Mutating an antibody Fv against a helix-turn-helix domain protein

The target is a helix-turn-helix domain protein from Eubacteriales.

Target sequence: MQRRETAWERVPVVMDLSYAAILLGVSLDRLRKLAQRGEFPAFKVGKLWRVNKTDMLFYIQKQVKTS

Starting Fv, with heavy (HC) and light (LC) chains each numbered sequentially: VH: QVQLPESGPRLVKPSETLSLTCSVSGEKIGKGFKLWTWIRQHPGKGLEWIGNILRRGLAFYSPSLKTRLTISIDTSKNQFYLRLNSATAADTAVYYCARHGKNSGDDDDGTYAMDVWGQGTTVTVSS VL: DIVMTQSPLSLPVTPGEPASISCRSSQSYVLPNGKNLIDWYLQKPGQSPQLLIYLASNRASGVPDRFSGSGSGTYFTLKISRVEAEDVGVYYCMQSPIELSTFGQGTKVEIK

This is the structural model for those sequences.
């Protein structure tokens, strides 16, 4: 069946890493490892990873590939 | 090679929903971070971006259409879709689907734009 | 809202002469690596649009080297060094961020 869309306007200004992983279609483990290596634009508040909407947008823009 | 034929009813009555399908061949839409895009062109006018969608359903919509617009994706059918509710004569246009992305490969400077377009399908909204 | 303004909107040319089209954006969009998300497309009569230039200055595959793009910030230019008859059609610039892409109005290039 068709996947339900999530309109970008409804994405929060700051999100946790698990929500970012859902939107990107990657596992949380993979995204956490990318964040730990500085390859995904997340930041920590205490021990929790957070993602700014603007940084996620630039990440997606940079990752757009043809194959 | 990659092709993006558009399909759907060519005539839509006012107030009904305009529904189109883009059928992608030569590439799996469920792979990578490509944005699957809808664009339209009114008779005698320029191009207007409608919106796009990522493989898992994250969608970006034109502000002028967003209240009536849904873009959706079905990776198992290798298709993505346009629905525009409450159609009016102002929605009469040629509708194109396109792939927005860059070549995967060794550097970041590959093609980074709408490099593959469908042939377009004309939709007329008329009573 | 982003507005992309092309000039001129109509450009009659004689084959063999140069042509230049400008595009101004109401707001700059620059990637963190400094690249400008500006594309140029050509729509030949009766055809779908085709990509000419991406990231302001990069020619797409198969595009002749008589086409060149330049500019930064909010002002961009497409140049054709020697117009050929096959170059007629409508040229569009686009500022292409994925969350809100915006086309210019188009510039119709036609012979004489």
């Amino acid at each position: 069946m068709q996947r339900r869309e999530t309109a970008w306007e409804r994405v929060p200004v700051v999100m946790d890493l698990s929500y970012a992983a859902i939107l990107l279609g990657v596992s949380l483990d993979r995204l956490r490892k990318l964040a730990q290596r500085g390859e995904f634009p997340a930041f920590k508040v205490g021990k929790l990873w957070r993602v700014n909407k603007t940084d996620m947008l630039f990440y997606i823009q940079k990752q757009v590939k043809t194959s | 090679q990659v092709q993006l034929p558009e399909s759907g009813p060519r005539l839509v009555k006012p107030s009904e929903t305009l529904s189109l399908t883009c059928s992608v061949s030569g590439e799996k839409i469920g792979k990578g971070f490509k944005l699957w895009t809808w664009i339209r062109q009114h008779p005698g006018k320029g191009l207007e971006w409608i919106g796009n969608i990522l493989r898992r359903g994250l969608a970006f919509y034109s502000p002028s259409l967003k209240t009536r617009l849904t873009i959706s994706i079905d990776t198992s059918k290798n298709q993505f879709y346009l629905r525009l509710n409450s159609a009016t004569a102002a929605d009469t246009a040629v509708y194109y689907c396109a792939r927005h992305g860059k070549n995967s490969g060794d550097d970041d400077d590959g093609t980074y734009a709408m490099d593959v377009w469908g042939q377009g399908t004309t939709v007329t909204v008329s009573s | 809202d982003i507005v992309m303004t092309q000039s001129p909107l109509s450009l009659p040319v004689t084959p063999g002469e140069p042509a230049s089209i400008s595009c101004r954006s109401s707001q700059s969009y620059v990637l963190p690596n400094g690249k400008n998300l500006i594309d140029w497309y050509l729509q030949k009569p009766g055809q779908s649009p085709q990509l000419l230039i991406y990231l302001a200055s990069n020619r797409a595959s198969g595009v002749p080297d008589r086409f060149s793009g330049s500019g930064s910030g909010t002002y961009f230019t497409l140049k054709i060094s020697r117009v050929e008859a096959e170059d007629v059609g409508v040229y569009y610039c686009m500022q292409s961020p994925i969350e809100l892409s915006t086309f210019g109005q188009g510039t119709k290039v036609e012979i004489k």

Every structure and binding outcome here comes from computation rather than experiment.

1. The first mutant is HC N103H/LC E99I. HC N103 grazes target T66, and LC E99 rests against target L57. The mutant complex is predicted to be less tight than the starting one, which remains the parent sequence. The isoleucine adds target I60, but HC Y61 and LC I98 lose hydrogen bonds to the target, which may outweigh that gain.

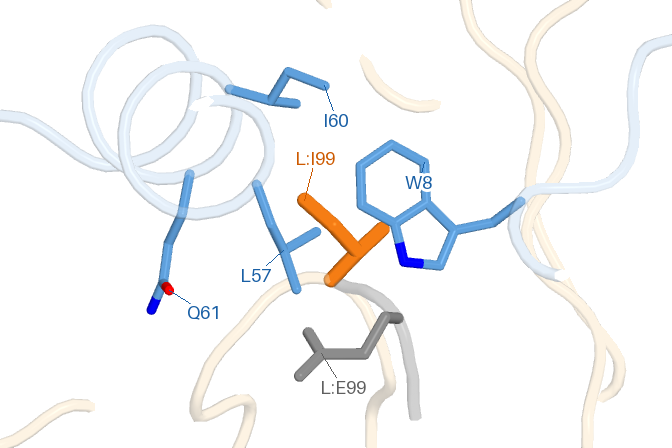
LC E99I is shown with target W8, L57, I60 and Q61, with the old side chain gray, the new one orange and the target blue. Each close-up shows one of several predicted models, with close polar atoms joined by dashes; the text counts only contacts that most of the models share.

2. LC N33D changes a CDR-L1 asparagine that has no stable target contact. Following this mutation, the Fv is predicted to bind more strongly, and it becomes the parent sequence. The aspartate forms a salt bridge with target K65, so the likely benefit is a complementary charge with no added bulk.

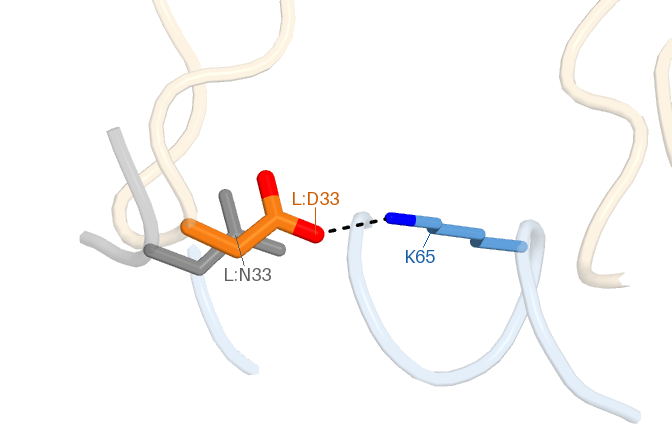
LC N33D is shown beside target K65.

3. HC I53D/LC Y29F replaces an isoleucine that grazes target E5 and a tyrosine that brushes target F58 and Q61. It yields a binder expected to grip far less firmly than the parent sequence. The phenylalanine makes no lasting contact, while the aspartate lies against target E5. Repulsion between these acids may explain why hydrogen bonds to target M1, R3 and E5 disappear.

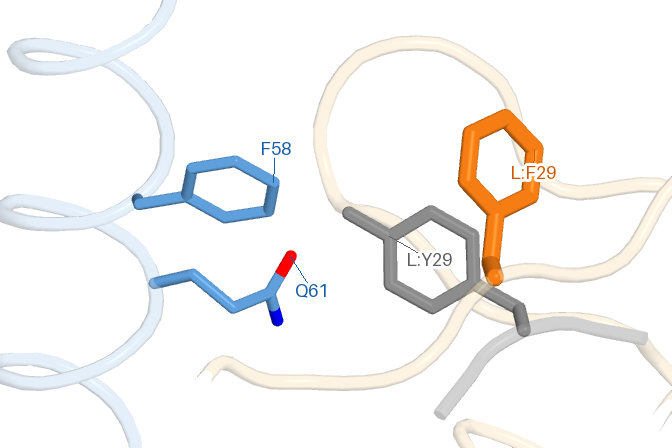
LC Y29F is shown with target F58 and Q61.

4. In HC G57L/LC P32R, the original glycine shares a backbone hydrogen bond with target T6, and the proline has no stable contact. Predicted affinity is higher than for the parent sequence, and both mutations are kept. The leucine retains the bond and reaches target R3, I22 and L23, while the arginine lies against target F58. Either may help by burying more surface.

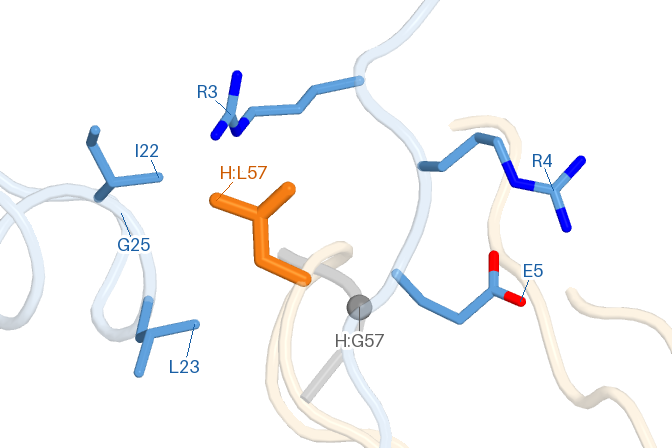
HC G57L is shown with target R3, I22, L23 and their neighbors.

5. HC R55K/LC P97N alters an arginine that hydrogen-bonds to the backbone of target L24 and G25, and a proline that grazes target Q61. The modelled complex is less tight than that of the parent sequence. The lysine keeps both bonds and the asparagine bonds to target Q61. The cost may lie elsewhere, as HC K102 loses its backbone bond to target V64.

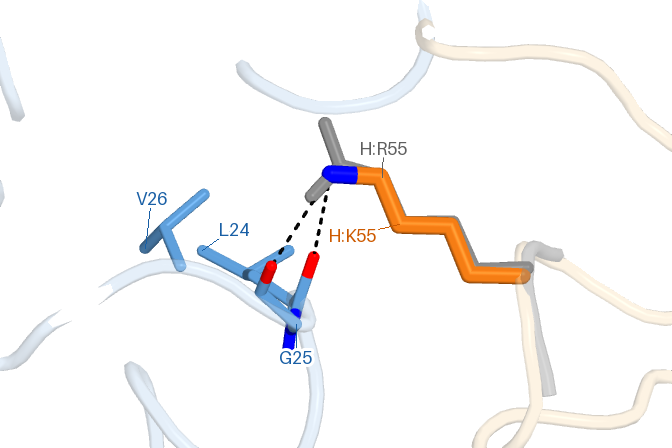
HC R55K is shown beside target L24, G25 and V26.

6. In HC F33I/LC I98V, the original phenylalanine covers target Q63 and V64, and LC I98 contacts target L57, I60 and Q61. Following these mutations, predicted binding is far weaker. HC I33 loses target V64, and LC V98 keeps only target Q61. The smaller side chains probably leave this helix poorly covered.

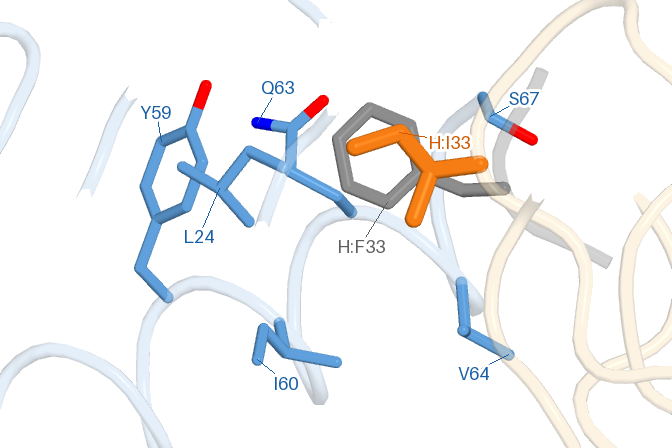
HC F33I is shown with target L24, Y59, I60, Q63, V64 and S67.

7. LC E99I now stands alone, replacing the glutamate that rests against target L57. It yields a binder predicted to grip far less firmly than the parent sequence. The isoleucine touches target W8 and L57, while HC F60 loses target L57. It may disturb neighboring packing, though the contacts do not fully explain so large a loss.

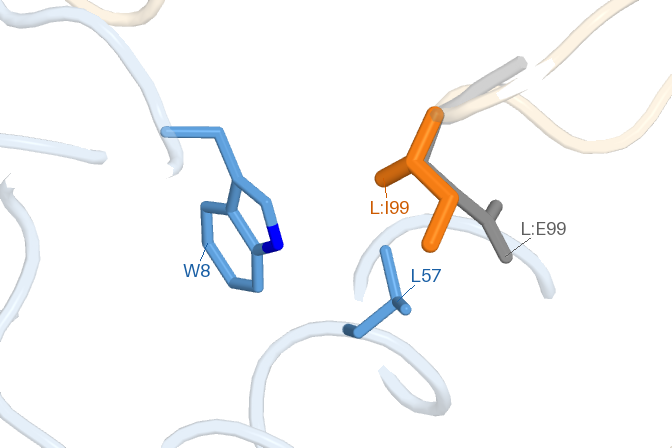
LC E99I is shown with target W8 and L57.

8. HC Y112W/LC I98F enlarges a tyrosine lying on target V64 and K65 and an isoleucine lying on target L57, I60 and Q61. Computed affinity is lower than for the parent sequence. Both keep that packing, but LC F98 loses the backbone hydrogen bond to target Q61 and reaches target V64, which HC L35 gives up. This suggests crowding.

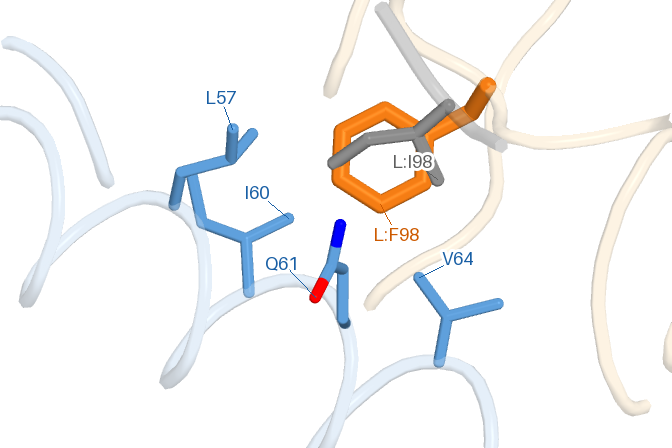
LC I98F is shown with target L57, I60, Q61 and V64.

9. The next mutant is HC R55K/HC A59T/LC K35T. The arginine bonds to the backbone of target L24 and G25, the alanine pairs backbones with target T6 and W8, and LC K35 sits near target K65. The complex is predicted to be tighter, and all three mutations enter the parent sequence. HC T59 adds hydrogen bonds to the backbone of target T6 and A7, LC T35 contacts target K65, and HC K55 keeps only its bond to target L24. Extra hydrogen bonding and relief of charge repulsion are both plausible causes.

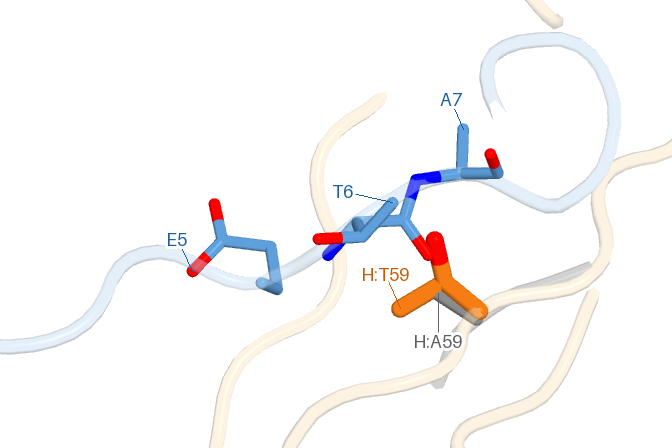
HC A59T is shown alongside target E5, T6 and A7.

10. HC L58V/HC G110R/LC Y29W changes a leucine on target W8, a glycine grazing target K65 and a tyrosine without stable contact. Following these mutations, the Fv is expected to bind far more weakly. Neither the arginine nor the tryptophan finds a partner. The valine touches target W8 and L23, but HC L57 and HC T59 both lose contacts, so its branched shape may distort CDR-H2.

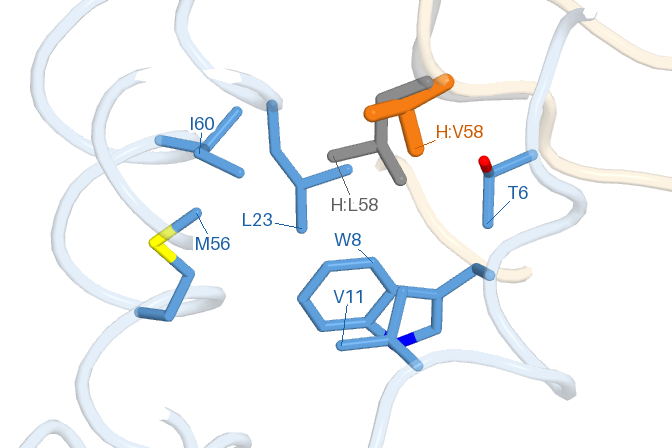
HC L58V is shown with target T6, W8, V11, L23, M56 and I60.

11. HC F33I alone removes the ring that covers target Q63 and V64. It yields a binder predicted to grip far less firmly than the parent sequence. The isoleucine retains only target Q63, and the LC D33 salt bridge shifts from target K65 to K62. The reach of an aromatic ring appears to matter here.

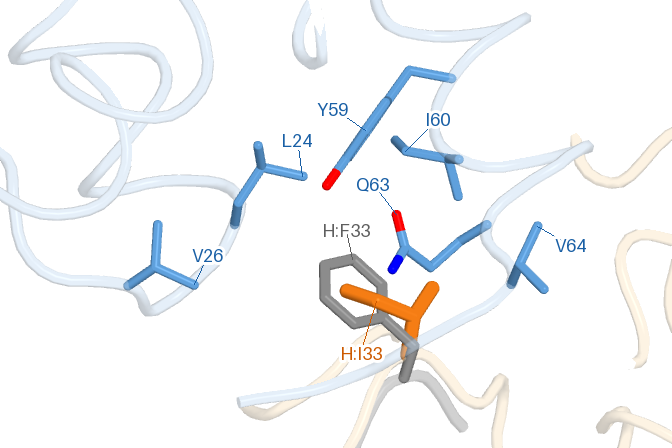
HC F33I is shown with target L24, V26, Y59, I60, Q63 and V64.

12. HC Y61G/HC G101I replaces a tyrosine resting on target A7 and a glycine brushing target V64. Predicted affinity is lower than for the parent sequence. The isoleucine reaches target T66, but the new glycine has no stable contact and HC T59 loses a bond to target T6. Removing the tyrosine may loosen CDR-H2.

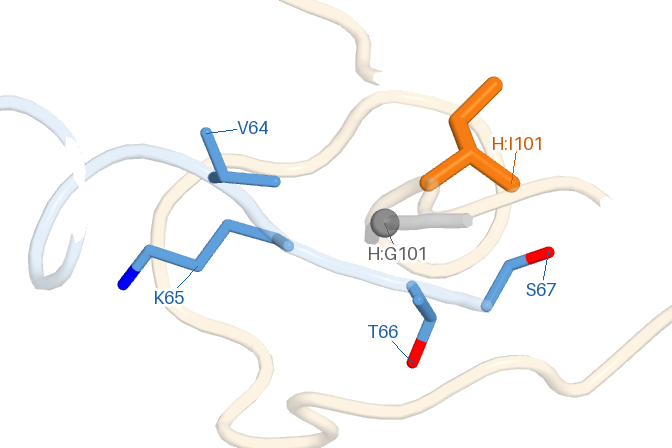
HC G101I is shown beside target V64, K65, T66 and S67.

13. HC L35M/LC E99N changes residues that contact target V64 and L57, respectively. The modelled complex is far less tight than that of the parent sequence. Both replacements keep their partners, so direct contacts explain little. HC F60 loses target L57, as with LC E99I alone, hinting at an indirect role for the glutamate.

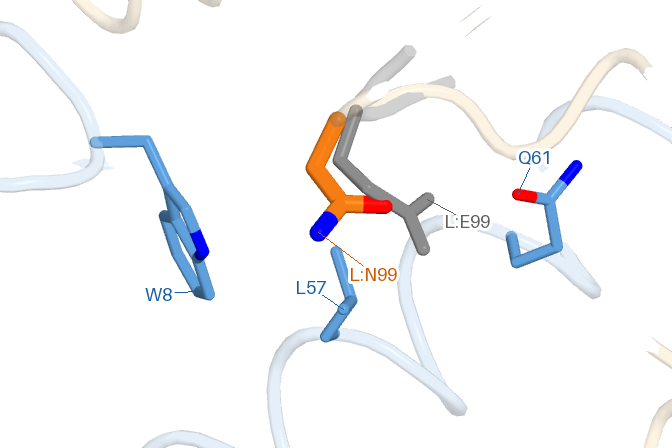
LC E99N is shown with target W8, L57 and Q61.

14. In HC L58Y/HC Y112F, the original leucine lies on target W8, while HC Y112 bonds to target Q61 and covers target V64 and K65. Following these mutations, predicted binding is far weaker. The complex cannot be modelled reliably, so crowding at HC position 58 and loss of the HC Y112 hydroxyl are only possible explanations.

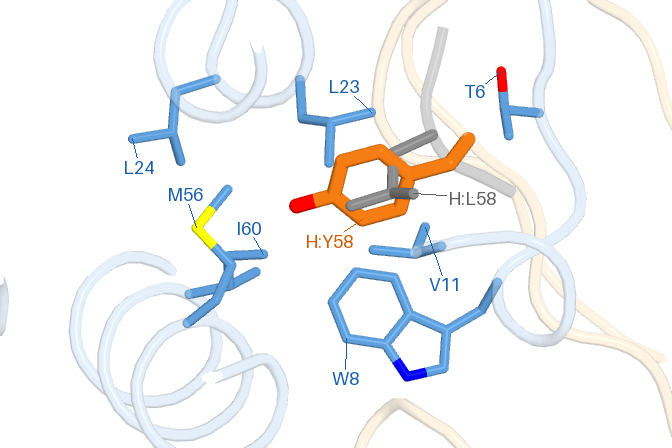
HC L58Y is shown with target W8, L23, I60 and their neighbors.

15. HC F33Y/HC K55P/HC Y112G alters the ring on target Q63 and V64, the lysine bonded to target L24, and the tyrosine on target Q61, V64 and K65. It yields a binder expected to grip about as firmly as the parent sequence, which is retained. HC Y33 adds target Y59, the proline loses the hydrogen bond, and HC G112 and LC S96 bond to target K65 in place of the LC D33 salt bridge. Gains and losses may cancel.

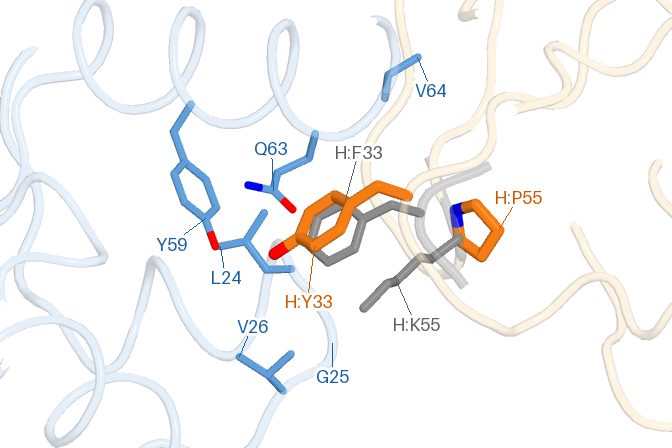
HC F33Y/HC K55P is shown with target L24, G25, V26, Y59, Q63 and V64.

16. HC L58G/HC Y61N/LC P97A trims residues that touch target W8, A7 and, faintly, Q61. Computed affinity is far lower than for the parent sequence. No trustworthy arrangement of the complex emerges, though stripping two packing side chains from CDR-H2 is a plausible cause.

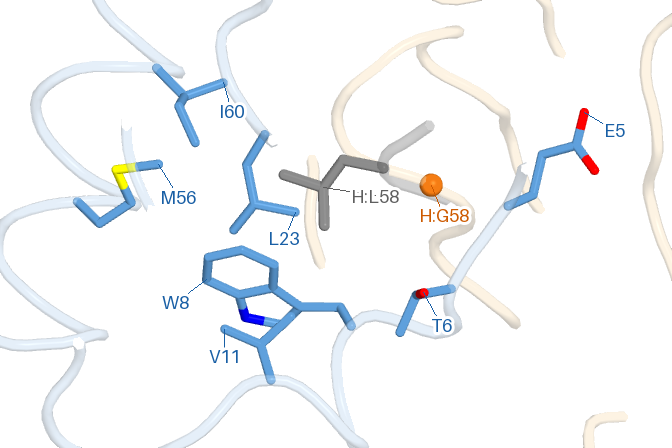
HC L58G is shown with target T6, W8, L23 and their neighbors.

The best design comes from mutant 9 and carries HC R55K/HC G57L/HC A59T/LC P32R/LC N33D/LC K35T. It is predicted to bind far more strongly than the starting Fv, through a confidently modelled interface.

Final sequence: VH: QVQLPESGPRLVKPSETLSLTCSVSGEKIGKGFKLWTWIRQHPGKGLEWIGNILKRLLTFYSPSLKTRLTISIDTSKNQFYLRLNSATAADTAVYYCARHGKNSGDDDDGTYAMDVWGQGTTVTVSS VL: DIVMTQSPLSLPVTPGEPASISCRSSQSYVLRDGTNLIDWYLQKPGQSPQLLIYLASNRASGVPDRFSGSGSGTYFTLKISRVEAEDVGVYYCMQSPIELSTFGQGTKVEIK

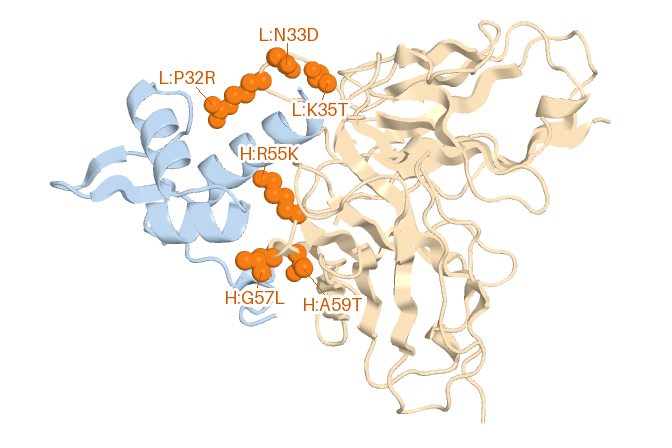
The final complex is shown with the target pale blue, the binder pale orange and the mutated side chains as orange spheres.

The predictions favor a binder whose CDR-H2 pairs with the backbone of target T6 and W8. In the best design, that segment has leucine at HC 57 and 58, a hydrogen-bonding threonine at HC 59, and aromatic rings at HC 60 and 61. These preferences are tentative, because none was tested alone.

Along the target helix from L57 to K65, the predictions favor an aromatic ring at HC 33, aspartate at LC 33 opposite target K65, and retention of glutamate at LC 99, each supported by a single mutation. Combined mutants also point to leucine at HC 35, isoleucine at LC 98, arginine at LC 32 and a small neutral residue at LC 35.

They disfavor like charges beside target E5 or K65, resizing HC L58 or LC I98, and trading LC E99 for a hydrophobic residue, even one that gains contacts.